# Designing a nanobody against a Streptomyces SH3 domain-containing protein

The target is an SH3 domain-containing protein from *Streptomyces gardneri*.

Target sequence: MAELNSCGYDVAGSNVNLLSGAGTRHASLGHLTCGDQVDVERKSGGWYRVTLSERSRSGIRAGTVEWVAERHLKPSVCTQLPD

Starting nanobody, numbered sequentially along the chain: EVQLVESGGGLVQPGGSLRLSCAASGRTIRELNMAWFRQAPGQEREFVAGIKKYSRIALYADSVRGRFTNSRDNSKNTLYLQMNSLRAEDTAVYYCAAHTKRIRYLERNPGEYDYWGQGTLVTVSS

Computed backbone of the complex, before any changes:
């Protein structure tokens, strides 16, 4: 069954490409960076199709749906402990 | 400015199904973080299901996971809660709630939600 994290994924790295398709041959439509978070709706090979619920730190609009290499994403943790 | 109106509640037998609707106005639901809460008599409102703005991925309380499906229909500006395999313990007033604040995770605390519907009663009884 799907093993995608329902809490979303954190971007790990700088200048992580948002691609128009699953694979490096596809055009880059912009970048994400550390601190951005995405929701993943499906996976194809080593690529995740992501949705931005918030505007990214690099200015990519909320609502954007594109592809990111799986290696650049870490599962988010839903429960946050108080400081 | 955002108004939410729930409908679809009613009396149903255990094991039955209902679909609740939450019609939104004043803002497109694509831009709303939305959730369903429920409140049984004498209890506090508890989170049932929710979905972040723009997302197609819903979160569920453990008690309803696998039985309820939360989804958005942007063309009708309406949030749906499909409730299957209903149990007596699902009896409650169901509320639709929304907010627009920037978040990392969808909040399960009712206090974080700014807009609320009037509620729709679901009774699961023989």
């Amino acid at each position: 069954m799907a093993e995608l994290n329902s809490c979303g994924y954190d971007v790990a790295g700088s200048n992580v490409n948002l691609l128009s398709g699953a694979g490096t041959r596809h055009a880059s439509l912009g970048h994400l960076t550390c601190g951005d978070q995405v929701d993943v709706e499906r996976k194809s090979g080593g690529w995740y199709r992501v949705t931005l619920s918030e505007r990214s730190r690099s200015g990519i609009r909320a609502g954007t749906v594109e592809w990111v290499a799986e290696r650049h994403l870490k599962p988010s943790v839903c429960t946050q402990l108080p400081d | 400015e955002v108004q939410l109106v729930e409908s679809g509640g009613g009396l149903v037998q255990p094991g039955g199904s209902l679909r609740l609707s939450c019609a939104a106005s004043g803002r497109t639901i694509r831009e709303l973080n939305m959730a369903w809460f429920r409140q049984a008599p004498g209890q506090e409102r508890e989170f049932v299901a929710g979905i972040k703005k723009y997302s197609r991925i819903a979160l569920y309380a453990d008690s309803v996971r696998g039985r309820f499906t939360n989804s958005r229909d942007n063309s009708k500006n309406t949030l749906y809660l499909q409730m299957n395999s209903l149990r007596a313990e699902d009896t409650a007033v169901y509320y639709c709630a929304a907010h627009t604040k920037r978040i990392r995770y969808l909040e399960r605390n009712p206090g974080e939600y700014d807009y609320w519907g009037q509620g729709t009663l679901v009774t699961v009884s023989s």

All structures and binding effects here are computed predictions, not experimental measurements.

## 1. What does R30V+R56H+Y105P do to the starting design?

The binder's Arg30 (CDR1) grazes target Gly63, its Arg56 (CDR2) forms a salt bridge with target Glu41 near the like-charged Arg49, and its Tyr105 (CDR3) rests on target Cys78.

The variant is predicted to bind far worse, with no reliable placement on the target. Histidine may fail to sustain the salt bridge and proline may distort CDR3, but their effects cannot be separated.

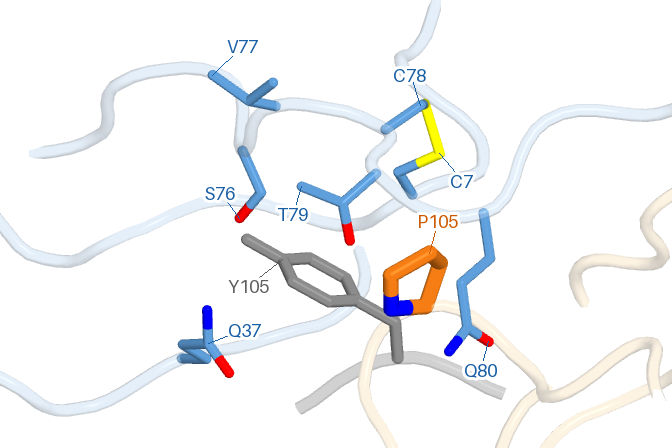
Y105P near target Cys7, Gln37 and Ser76 to Gln80, with the old side chain gray, the new one orange and target residues blue. Here and below, any dashes link polar atoms that lie close in one sampled model; the discussion ignores those that don't recur across predictions.

## 2. How does A58P+Y105Q+R108L compare with the start?

The binder's Ala58 (CDR2) and Arg108 (CDR3) have no lasting target contact, while Tyr105 lies against target Cys78.

This combination is predicted to boost binding and becomes the running best. Gln105 touches target Cys7 and Gln80 and hydrogen-bonds to the Val77 backbone and to Thr79. Leu108 meets target Gln80 and Leu81, and Pro58 brushes Asn5. The binder's Leu106 also gains a backbone hydrogen bond to target Gln80. A fuller grip on the target's C-terminal loop probably helps, though no single mutation can be credited.

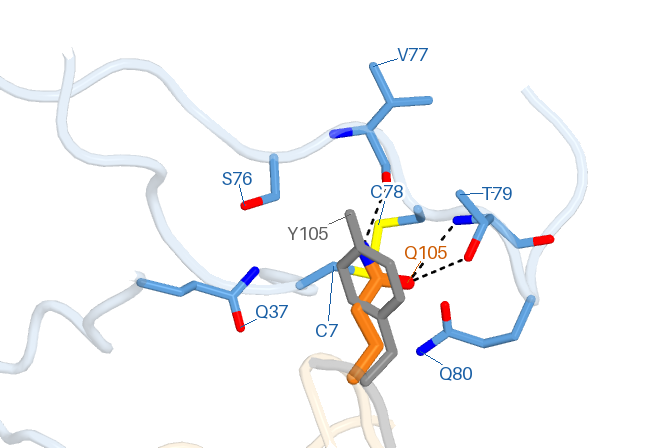
Y105Q beside target Cys7, Gln37 and Ser76 to Gln80.

## 3. What happens with L108F?

The binder's Leu108 sits against target Gln80 and Leu81.

Predicted binding is about unchanged, so leucine stays. Phe108 spreads across target Thr79 to Pro82, but the binder's Leu59 and Gln105 lose contact with Gln80, and Gln105 also leaves Cys7. The gains and losses may cancel.

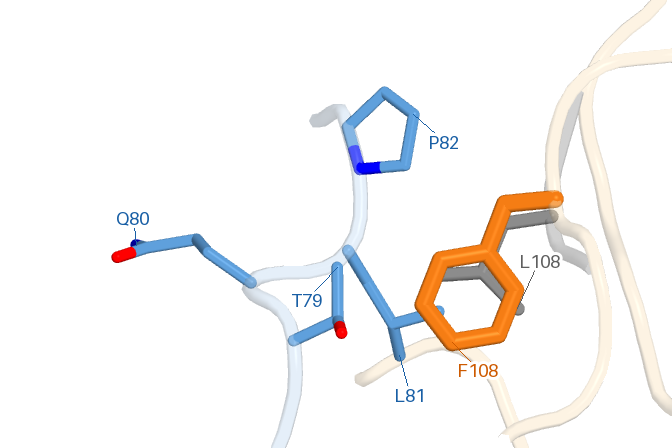
L108F with target Thr79, Gln80, Leu81 and Pro82.

## 4. How does S55I+Q105M+L108I fare?

The binder's Ser55 (CDR2) lightly touches target Asp39 and Ser53. Its Gln105 hydrogen-bonds to target Val77 and Thr79, and its Leu108 contacts Gln80 and Leu81.

The variant scores below the running best and is dropped. Ile55 lies against target Asp39, Thr51 and Ser53, Met105 against Cys7 and Ser76, and Ile108 against Gln80 alone. The hydrogen bonds from position 105 vanish, as do those from the binder's Lys52 to target Gln37 and Lys53 to target Ser53. Added nonpolar contact seems not to repay these losses.

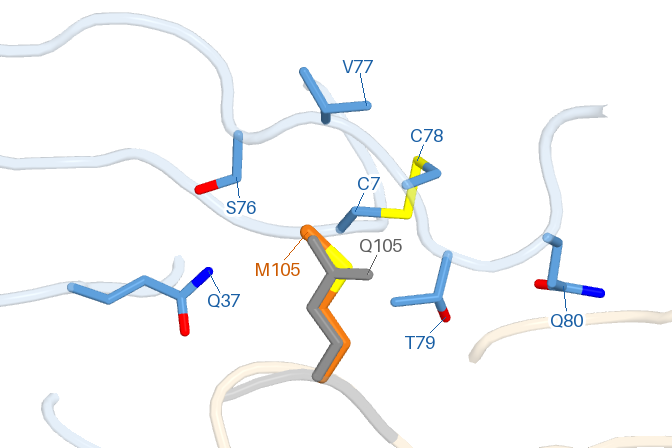
Q105M among target Cys7, Gln37 and Ser76 to Gln80.

## 5. What does L59R change?

The binder's Leu59, in CDR2, touches target Asn5, Gln80 and Leu81.

With arginine, the design is predicted to bind better and takes over as the running best. Arg59 lies along target Cys7 and Cys78 and hydrogen-bonds to the Thr79 backbone. Its length and hydrogen-bond donors likely suit this loop, outweighing lost hydrogen bonds from the binder's Lys52 to target Gln37 and Tyr60 to target Asn5.

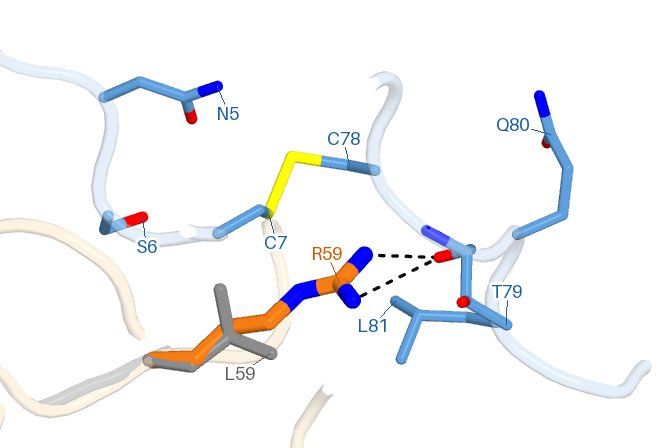
L59R between target Asn5 to Cys7 and Cys78 to Leu81.

## 6. What is the effect of R102K?

The binder's Arg102, in CDR3, rests against target Glu54, forms a salt bridge with it and hydrogen-bonds to the backbone of target Arg55.

The variant scores about level with the running best and is not kept. Lys102 still touches Glu54 but makes neither polar bond. The contacts do not explain why this costs so little.

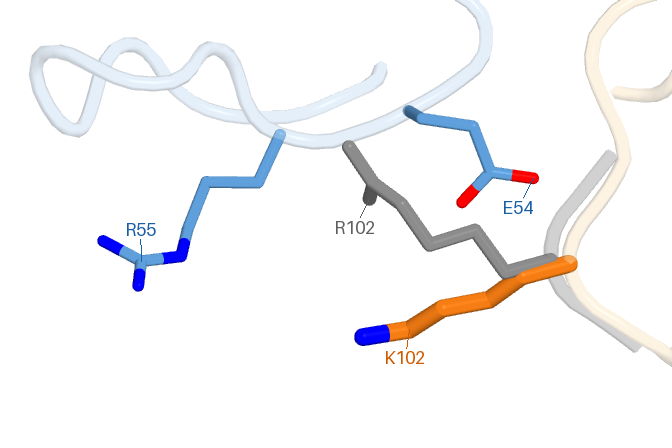
R102K next to target Glu54 and Arg55.

## 7. What comes of I57V?

The binder's Ile57, in CDR2, contacts target Ser6 and Glu41.

The mutation is predicted to boost binding and is carried forward. Val57 keeps those contacts and adds target Asp39, while the binder's Ser55 gains a hydrogen bond to Asp39. The smaller side chain may let CDR2 settle more closely against this strand.

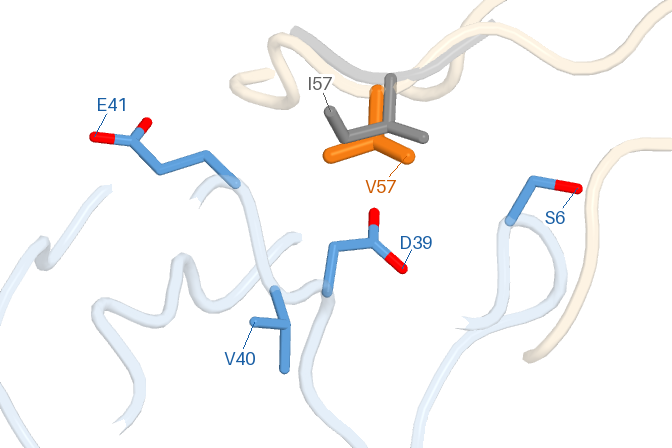
I57V with target Ser6, Asp39, Val40 and Glu41.

## 8. How does R59K compare?

In the running best, the binder's Arg59 touches target Cys7 and hydrogen-bonds to the Thr79 backbone.

Lysine is predicted to diminish binding, so arginine stays. Lys59 still touches Cys7 but bonds to the target's Asn5 backbone instead. The binder's Val57 loses target Ser6, and its Leu108 loses target Leu81. Positive charge alone appears insufficient, and the reach to Thr79 may be what counts.

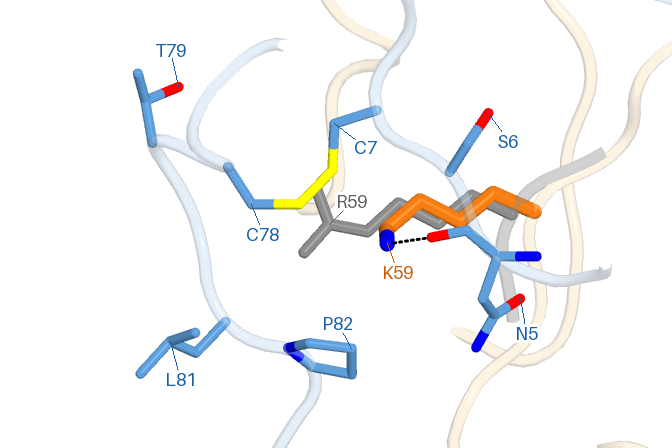
R59K near target Asn5 to Cys7, Cys78, Thr79, Leu81 and Pro82.

## 9. Does I103L make a difference?

The binder's Ile103, in CDR3, hydrogen-bonds through its backbone to target Glu54.

Predicted binding holds roughly steady, and isoleucine is retained. Leu103 makes the same bond, which is probably indifferent to a swap between such similar side chains.

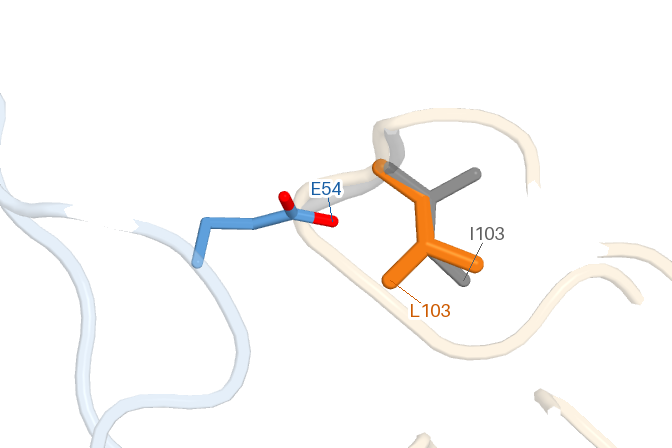
I103L beside target Glu54.

## 10. What does Y54Q+I103F+L108W do?

The binder's Tyr54 (CDR2) covers target Ser53, Ala62 and Gly63. Its Ile103 makes the backbone bond to target Glu54, and its Leu108 touches target Leu81.

The variant scores far below the running best and is discarded. No dependable binding arrangement emerges. Losing the tyrosine's flat ring over small target residues could be responsible, as could crowding by the new CDR3 aromatics.

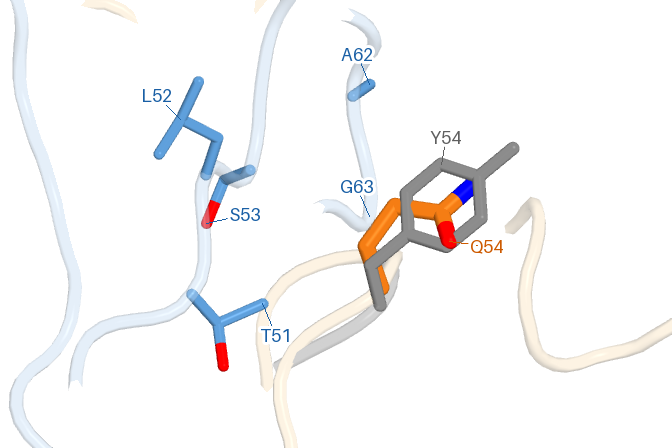
Y54Q near target Thr51 to Ser53, Ala62 and Gly63.

## 11. What follows from K52T?

The binder's Lys52, in CDR2, forms a salt bridge with target Asp39 and touches target Ser53.

This single mutation is predicted to diminish binding greatly and is not kept. The nanobody can no longer be positioned with confidence. Threonine is short and uncharged, which suggests that the salt bridge to Asp39 anchors the interface.

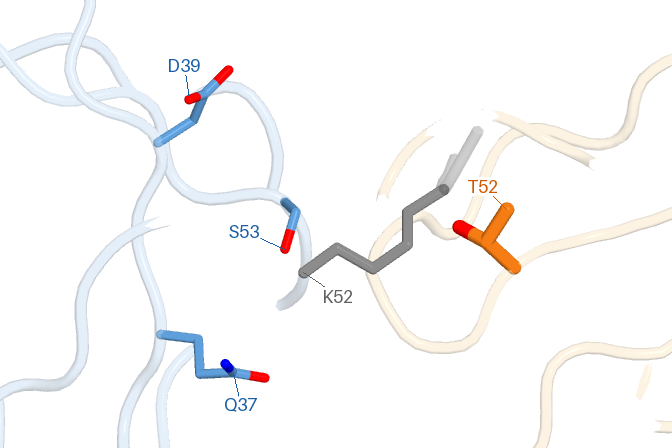
K52T with target Gln37, Asp39 and Ser53.

## 12. How does R59Y fare?

The binder's Arg59 lies against target Cys7 and bonds to the Thr79 backbone.

With tyrosine, the design is predicted to bind far worse, and arginine remains. Tyr59 rests on target Asn5, Ser6 and Cys7, while the binder's Val57 loses Ser6. Like leucine and lysine, tyrosine misses the Thr79 bond, and its rigid ring may also disturb the neighboring fit.

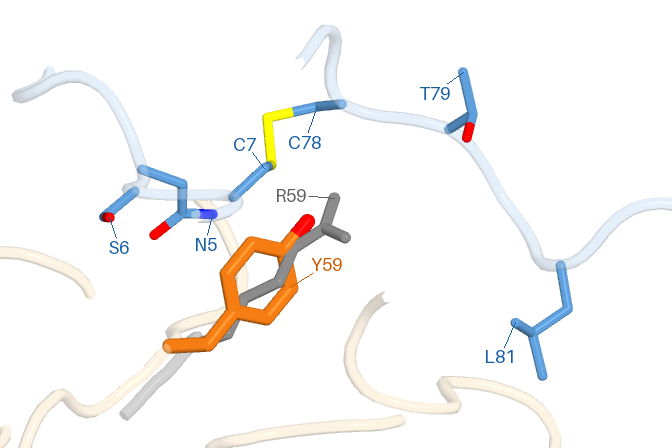
R59Y near target Asn5 to Cys7, Cys78, Thr79 and Leu81.

## 13. What happens with R104T?

The binder's Arg104, in CDR3, forms a salt bridge with target Asp10, hydrogen-bonds to the Gly35 backbone and leans on Gln37.

Threonine scores far below arginine and is not adopted. Thr104 only skims Gln37, and both polar bonds are gone. This site apparently needs a long, positively charged side chain.

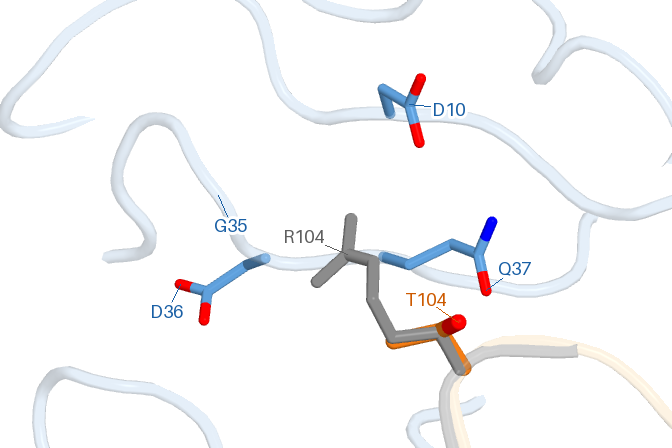
R104T with target Asp10, Gly35, Asp36 and Gln37.

## 14. What is the result of R59L+R102A+Q105Y?

The binder's Arg59 bonds to target Thr79, its Arg102 to target Glu54 and Arg55, and its Gln105 to target Val77 and Thr79.

The variant is predicted to bind far worse and is set aside. Leu59 touches target Asn5 and Leu81, Ala102 just grazes Glu54, and Tyr105 lies against Gln37. All the polar bonds of the replaced residues disappear, which plausibly explains the drop, though each mutation's share is unknown.

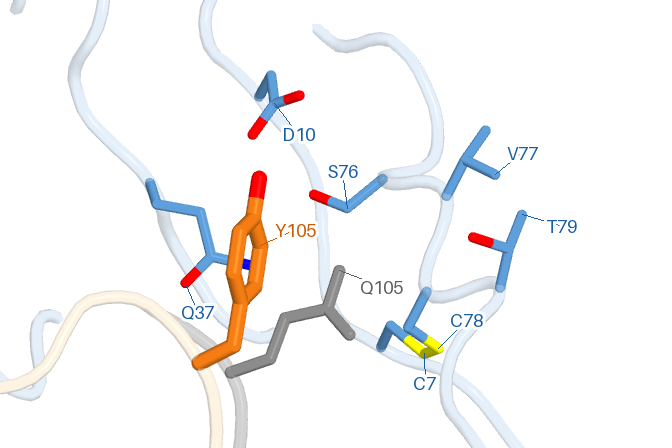
Q105Y among target Cys7, Asp10, Gln37 and Ser76 to Thr79.

## 15. What does L108S change?

The binder's Leu108 makes a nonpolar contact with target Leu81.

Serine is predicted to diminish binding, so leucine is kept. Ser108 still touches Leu81 and adds a hydrogen bond to the target's Gln80 backbone, but the binder's Arg59 loses its Thr79 bond. A larger hydrophobic side chain may hold this loop better, consistent with phenylalanine matching leucine earlier.

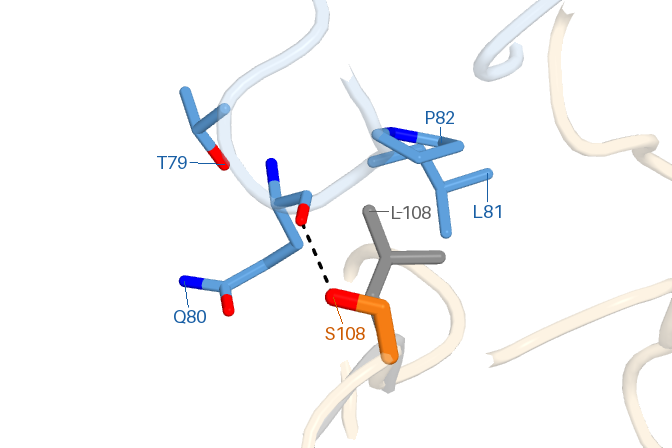
L108S with target Thr79, Gln80, Leu81 and Pro82.

## 16. What does R102K do now that Val57 is present?

The binder's Arg102 still forms its salt bridge with target Glu54 and its hydrogen bond to the target's Arg55 backbone.

This time lysine scores below the running best, and arginine stays. Lys102 again touches Glu54 without either bond. Their loss could explain the decline, but not why the same mutation was neutral before, so arginine's advantage is tentative.

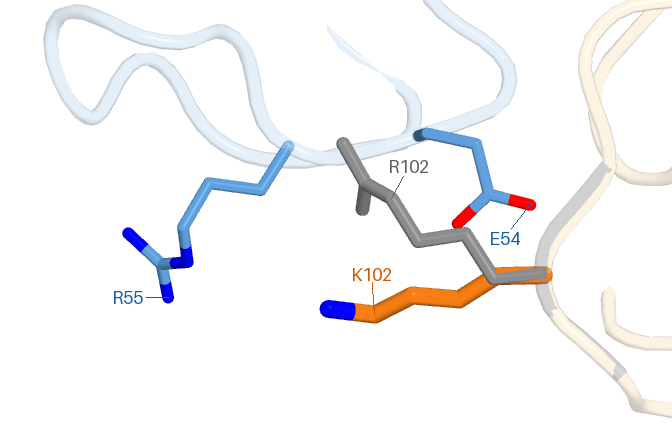
R102K beside target Glu54 and Arg55.

## Which design is best overall?

The best is variant 7, carrying I57V+A58P+L59R+Y105Q+R108L. It is predicted to bind far better than the start, with a confidently modelled interface.

Final sequence: EVQLVESGGGLVQPGGSLRLSCAASGRTIRELNMAWFRQAPGQEREFVAGIKKYSRVPRYADSVRGRFTNSRDNSKNTLYLQMNSLRAEDTAVYYCAAHTKRIRQLELNPGEYDYWGQGTLVTVSS

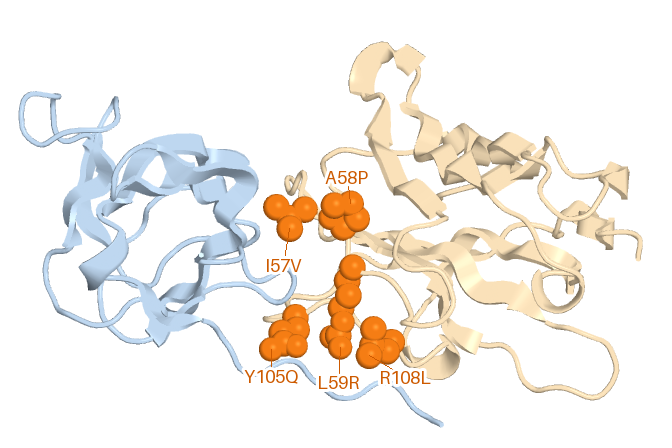
The final complex, with the target pale blue, the binder pale orange and side chains that differ from the start as orange spheres.

## What does this target want from a binder?

The predictions favor long, positive side chains facing the target's acidic residues, above all the binder's Lys52 at Asp39 and Arg104 at Asp10. The binder's Lys53 and Arg102 also pair with target Glu54, and its Arg56 with Glu41, though their individual importance is less certain.

Along the target's C-terminal loop, they favor backbone hydrogen bonding from the binder's Arg59 and probably Gln105, plus leucine or phenylalanine at binder position 108 against target Leu81. In CDR2, compact Val57 is preferred to isoleucine, and Tyr54 covers target Ala62 and Gly63. Binder position 103 works through its backbone and accepts isoleucine or leucine.

The predictions argue against threonine at binder positions 52 and 104, replacing Arg59 even with lysine, shrinking Leu108 to serine, and trading the hydrogen bonds to the C-terminal loop for nonpolar bulk.